# Mutating a minibinder against the BRCT domain of DNA polymerase lambda

The target is the BRCT domain of DNA polymerase lambda from Arabidopsis thaliana.

Target sequence: DPEGMFAGMVVFMVEIGVQRRRLQIWKQKLVQMGAVIEEDRVTKKVTHVLAMNLEALLHKFGKERLSHFTARLMLYQWLEDSLTSGEKANEDLYVL

Starting binder: MLVKTKKVDVDMTRVKPELARRNLVNFLKDFARLLKAEYTATGDNDQISLVTRADDAEFIYDLLQKQRGRLVKATLTDAGEAEAN

Here is the predicted structure of the unmutated complex.
């Protein structure tokens, strides 16, 4: 169901380590397929935080803030694999 | 000065897809590098242990439980004291 592949997701994208053009393309794809992008901060509404790796997460948020998030912390690889396959990849394989 | 340390033991045997295992091993190695934890792996990565400052070990454990608690069995135990970095 490609139109709704990311329906129900509220996504915060961590930009550290990501080229600006690539971030824009990923954001466009997420929105096109039903996700809502949270650009300001990780609120309780955020369901998923996407990042290149743990270092990016620690640099962006620090340990204390990360420990309080309820959102799933996901590698960008999940997004790329989902887009390549045309189906939402199993999130459990990409959780940090 | 001595600080308390703790050990995070991670049982990898239930992490079945090879991609999931590889991602988790890399994640734990990143924890070890970034938080200066002593990393030990046995049984071809079937058991992985991280030992570091108690507050960092607690952070690692809590994050694993929140993000992977249904998929990975981890334990947190006291590991004595060590010199502060």

Every structure and outcome here is computed, so a prediction of the interface, rather than a measurement, decides how each mutant ranks.

## P17M

Problem: The binder's P17 sits in a loop against target L93. How does methionine fare there?

Solution: The mutant ranks worse. M17 finds no lasting partner, the pose shifts, and binder A20 also loses target L93. Proline's rigidity may help hold this region in place.

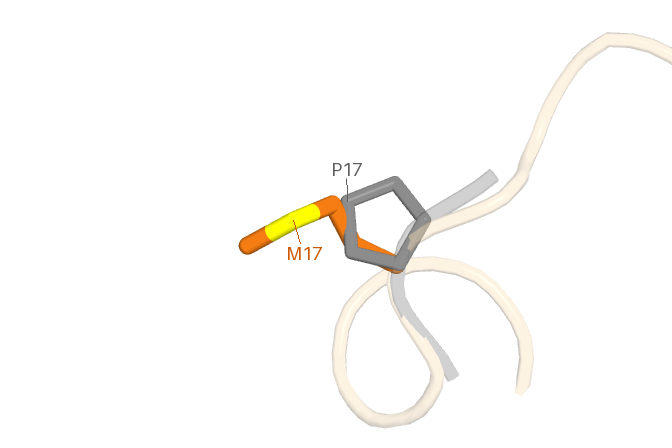
P17M, old side chain gray and new orange, with the old binder laid onto the new pose; target residues, blue elsewhere, are too distant to draw. Only one of the repeated predictions is pictured each time, with dashes for its possible hydrogen bonds; some don't hold up in repeat predictions, and the text doesn't count them.

## Q67I

Problem: In binder helix 2, Q67 hydrogen-bonds to the target backbone at A71 and L73 and touches R72, L73 and V95. What does isoleucine do?

Solution: It is predicted to diminish binding sharply. I67 touches target L73, V95 and L96, while binder F59 loses target L66. Hydrophobic contact apparently cannot replace the hydrogen bonds.

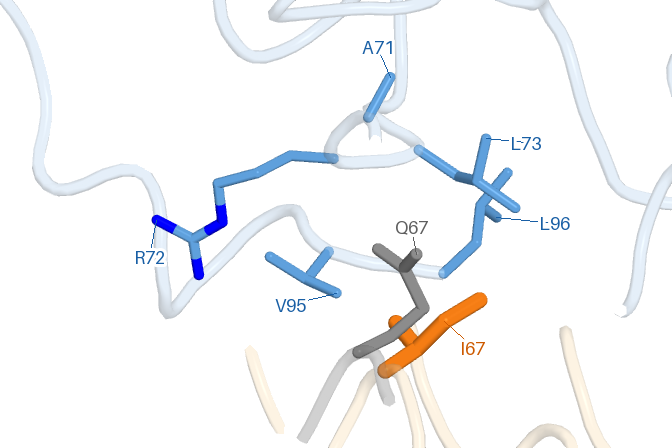
Q67I with target A71, R72, L73, V95 and L96.

## L19K+D30E

Problem: In binder helix 1, L19 rests against target Y94 and D30 against target L54. What follows from lysine and glutamate, respectively?

Solution: The ranking hardly moves, and the start remains the running best. K19 keeps Y94 and adds a salt bridge to target D81. E30 hydrogen-bonds to the target backbone at L54 and E55, as binder R68 does at L96. Repulsion between E30 and target E55 may offset these gains.

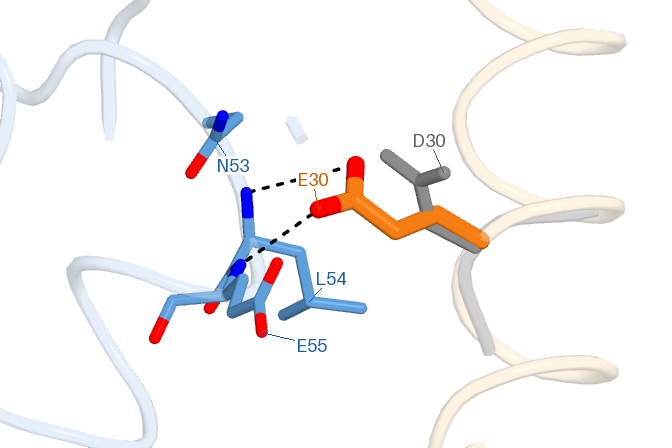
D30E with target N53, L54 and E55.

## F27A

Problem: F27, in binder helix 1, lies against target L54 and L96. What happens without its ring?

Solution: The mutant comes out level and is not kept. A27 only grazes target L54, so the ring seems to offer little net benefit despite its contacts.

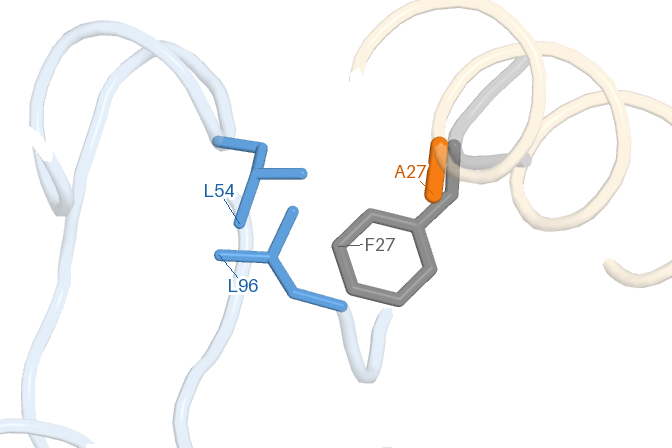
F27A with target L54 and L96.

## D55W+F59E

Problem: In binder helix 2, D55 brushes target K63, while F59 meets target L58, K63, L66 and S67. How do tryptophan at 55 and glutamate at 59 compare?

Solution: They rank far worse. The binder cannot be placed reliably, so the new contacts are unknown. Putting a charge beside two target leucines is a plausible cause, though either mutation could contribute.

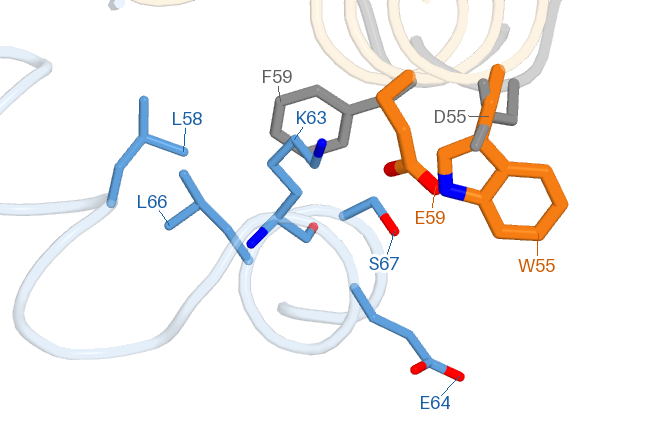
D55W+F59E with target L58, K63, E64, L66 and S67.

## R22E+Q67N

Problem: Binder R22 has no stable partner, and Q67 bonds to the target backbone at A71 and L73. What if the first reverses charge and the second shortens?

Solution: This is expected to be a weaker binder. E22 stays unengaged, N67 bonds to the backbone of target L96 instead, and binder K66 gains backbone bonds to target L66 and F69. Asparagine may be too short to reach glutamine's partners, but its effect is not isolated.

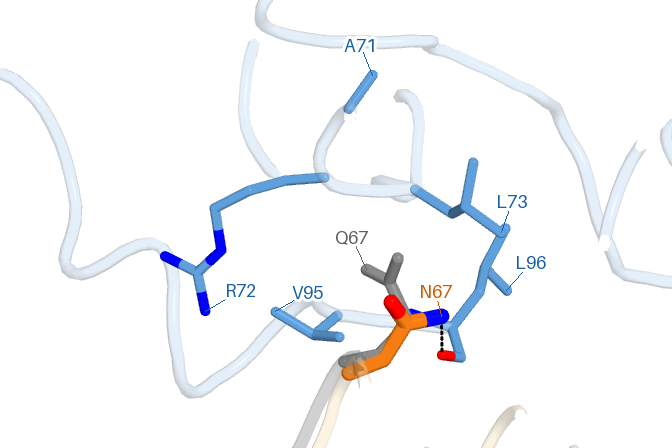
Q67N with target A71, R72, L73, V95 and L96.

## D30V+F59E

Problem: Binder D30 touches target L54, and F59 spans target L58, K63, L66 and S67. Where do valine at 30 and glutamate at 59 leave the design?

Solution: It comes out far behind in the prediction. V30 still touches L54. E59 forms a salt bridge with target K63 but sits near the negative E64, and binder L34 loses target L54 and E55. A salt bridge seems a poor trade for the ring's packing, although D30V may share the blame.

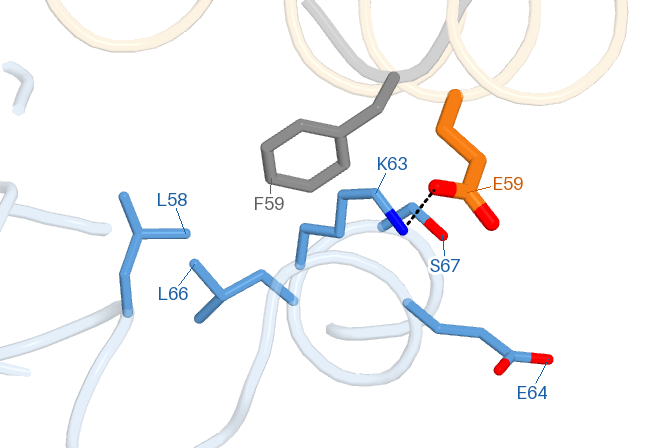
F59E with target L58, K63, E64, L66 and S67.

## D30F+Q67L

Problem: Binder D30 contacts target L54, and Q67 bonds to the backbone of target A71 and L73. What if both turn hydrophobic?

Solution: Predicted binding falls steeply, and no dependable pose emerges. Leucine's side chain cannot hydrogen-bond, which fits the Q67I result, but the bulk of F30 could also matter.

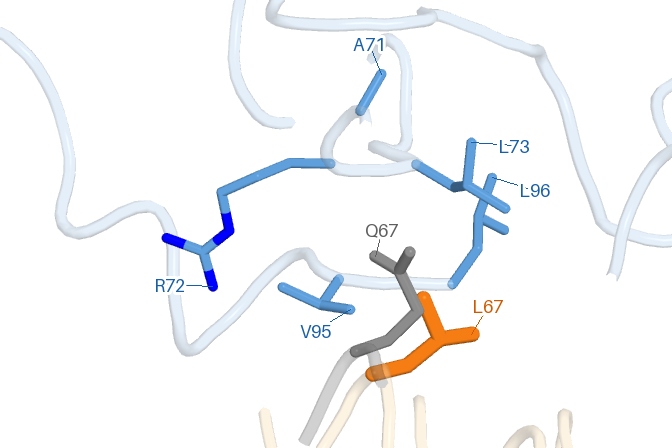
Q67L with target A71, R72, L73, V95 and L96.

## F27L

Problem: The ring of binder F27 contacts target L54 and L96. How does leucine compare?

Solution: It ranks better, and F27L enters the running best. L27 keeps both partners, and binder R68 gains contact with target L96. Since alanine matches phenylalanine, leucine may supply useful packing without some cost of accommodating the ring.

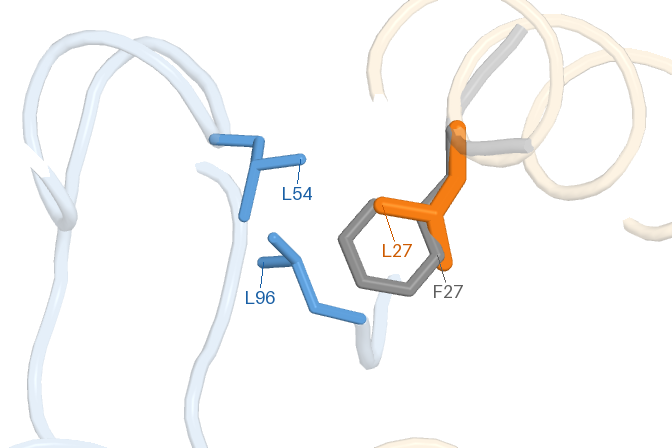
F27L with target L54 and L96.

## F59Y+L71N

Problem: In binder helix 2, F59 sits among target L58, K63, L66 and S67, and L71 touches target D92. What comes of adding a hydroxyl at 59 and an amide at 71?

Solution: The mutant ranks far below the running best. The binder adopts a different pose, with Y59 against target R22 and E80 and hydrogen-bonded to W26 and E80, while N71 has no steady partner. Either added polar group might disfavor the original site.

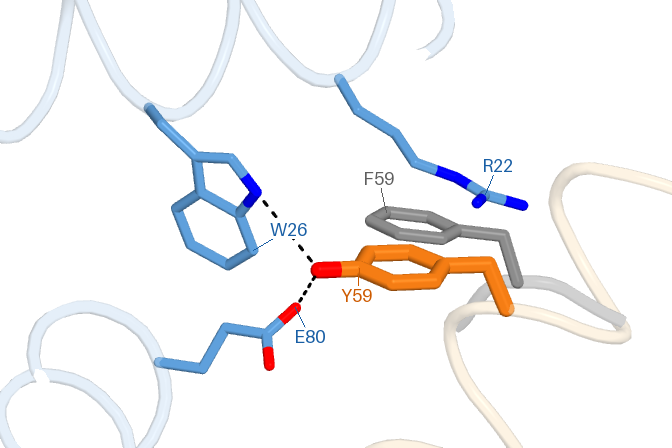
F59Y with target R22, W26 and E80, the old binder laid onto the new pose.

## Q67I in the F27L background

Problem: Binder Q67 still bonds to the backbone of target A71 and L73, and now touches L96 as well as R72, L73 and V95. How does isoleucine fare in this setting?

Solution: Again, a much weaker binder is expected. I67 retains only target L73 and L96, and the missing hydrogen bonds remain the likely reason.

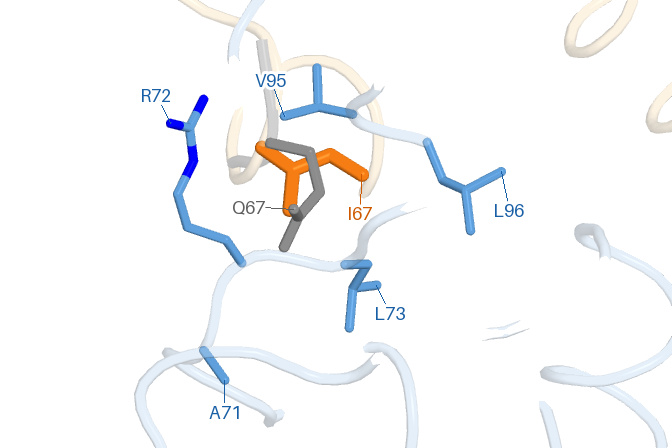
Q67I with target A71, R72, L73, V95 and L96.

## K7R+L63Y

Problem: Binder K7, in strand 1, has no lasting target contact, and L63, in helix 2, only skims target L54, L66 and L73. What do arginine and tyrosine bring?

Solution: They are predicted to boost binding, and both are carried forward. Y63 nestles against target L54, L66, L73 and L96 and hydrogen-bonds to the L96 backbone. Binder F59 gives up target L66 and S67, and binder Q67 loses target R72. With R7 unengaged, tyrosine filling this leucine-lined space is the likelier cause, though it is not tested alone.

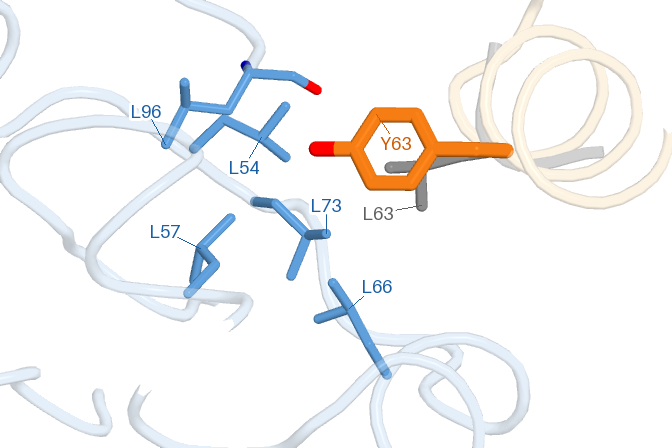
L63Y with target L54, L57, L66, L73 and L96.

## L27F+R68A

Problem: Binder L27 touches target L54 and L96, while R68, in helix 2, now lacks a steady partner. What if the ring returns and the arginine is trimmed?

Solution: The prediction is about even, so the running best stands. F27 touches the same leucines, and A68 grazes target V95. Binder F59 regains target L66 and S67, and binder L71 gains V95, but Y63 loses target L54 and L66. These shifts may cancel.

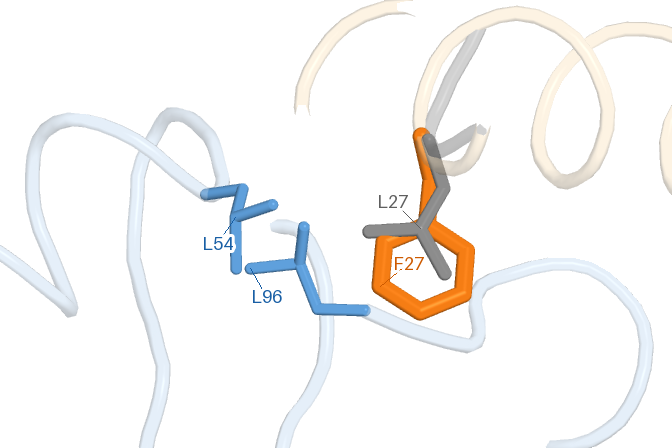
L27F with target L54 and L96.

## L19W+L34N

Problem: In binder helix 1, L19 meets target L93 and Y94, and L34 meets target L54, E55 and L58. How do tryptophan at 19 and asparagine at 34 rank?

Solution: They fall far behind. W19 keeps both partners, but N34 loses L54. Binder P17 and A20 lose target L93, and binder N23 loses target L75. A polar residue may suit the leucine patch poorly, or tryptophan may displace its neighbors.

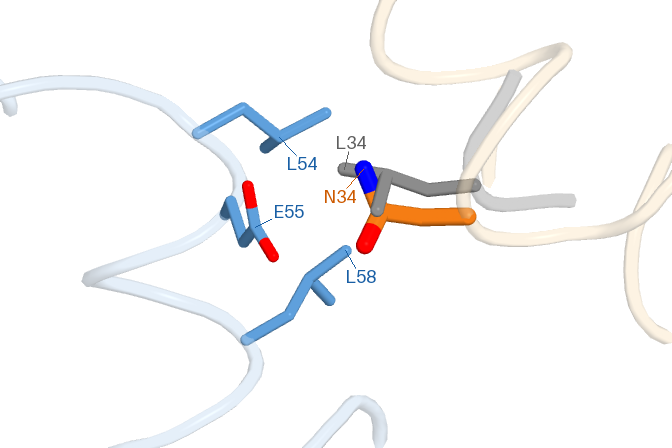
L34N with target L54, E55 and L58.

## L34F+F59E

Problem: Binder L34 contacts target L54, E55 and L58, while F59 contacts target L58 and K63. What happens with a ring at 34 and a charge at 59?

Solution: The pair is predicted to diminish binding greatly. F34 keeps only L58, E59 merely brushes target K63, E64 and S67, and binder Q67 loses its bond to target L73. Every mutant containing F59E ranks far worse, which implicates it without isolating it.

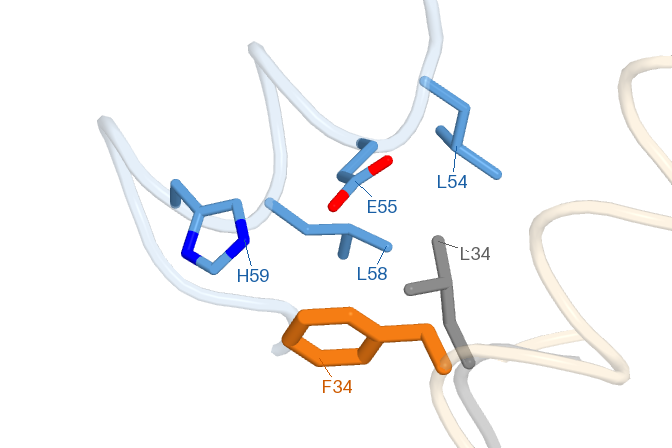
L34F with target L54, E55, L58 and H59.

## Q67Y+R68A

Problem: Binder Q67 bonds to the backbone of target L73 and touches L73 and V95, while R68 has no stable contact. What do tyrosine and alanine do here?

Solution: The mutant comes out ahead in the prediction and becomes the running best. Y67 hydrogen-bonds to the target backbone at L66 and F69 and lies against F69 and L73, while A68 skims target V95. Binder K66 trades its backbone bond to target S67 for packing along S67, H68 and F69. Tyrosine probably helps by combining packing with hydrogen bonding, though R68A may contribute.

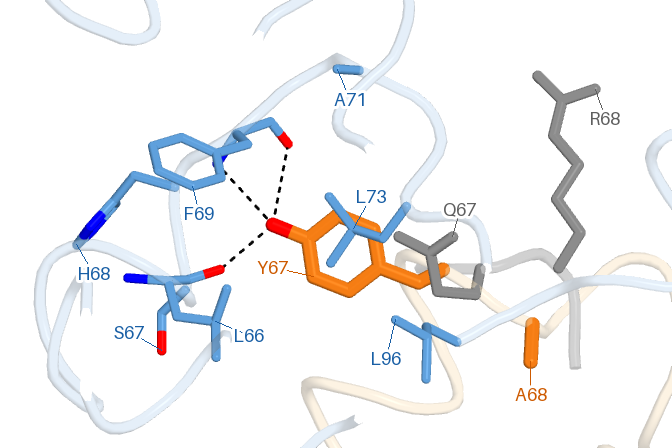
Q67Y+R68A with target L66, S67, H68, F69, A71, L73 and L96.

## D9E+R70K

Problem: Binder D9, in strand 1, has no steady partner. R70, in helix 2, forms a salt bridge with target D92 and touches the like-charged target R72. Do these charge-preserving mutations matter?

Solution: The ranking is essentially unchanged, and neither is kept. E9 stays unengaged, and K70 retains the salt bridge. Leaving target R72 removes both packing and repulsion, which may balance.

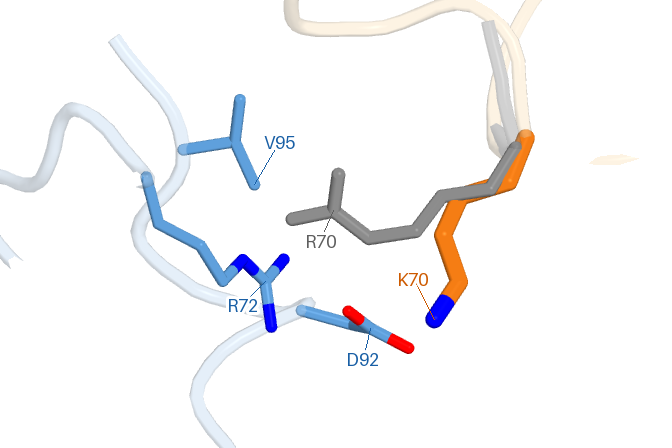
R70K with target R72, D92 and V95.

## K7R+F27L+L63Y+Q67Y+R68A

The overall best design carries these mutations and is expected to be a much stronger binder than the start, with a confidently predicted interface.

Final binder: MLVKTKRVDVDMTRVKPELARRNLVNLLKDFARLLKAEYTATGDNDQISLVTRADDAEFIYDYLQKYAGRLVKATLTDAGEAEAN

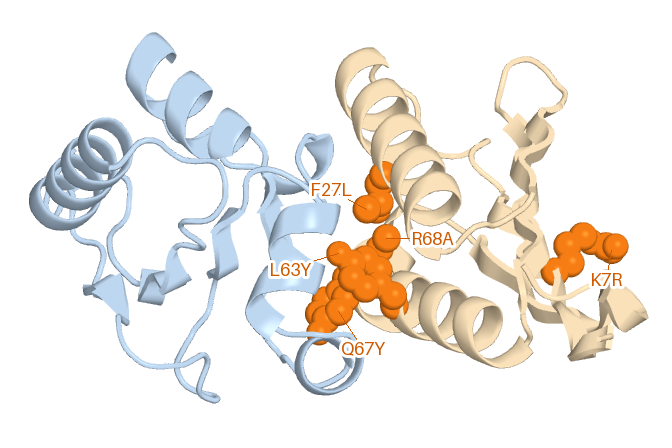
The final complex, target pale blue and binder pale orange, with side chains that differ from the start as orange spheres.

What does this target want? The predictions favor hydrophobic side chains over its L54, L58, L66, L73 and L96: leucine at binder positions 27 and 34, phenylalanine at 59 and tyrosine at 63. At binder position 67 they favor a long side chain that can hydrogen-bond to the target backbone, with tyrosine, paired with A68, ahead of glutamine.

Around this core, the favored design keeps binder P17, L19, A20 and N23 along target L93 and Y94, with salt bridges from binder R33, D56 and R70 to target E55, K63 and D92, respectively.

The predictions disfavor methionine at binder position 17 and isoleucine at 67. On the less certain evidence of paired mutations, they also disfavor leucine or asparagine at 67, glutamate at 59, asparagine at 34, and F59Y+L71N.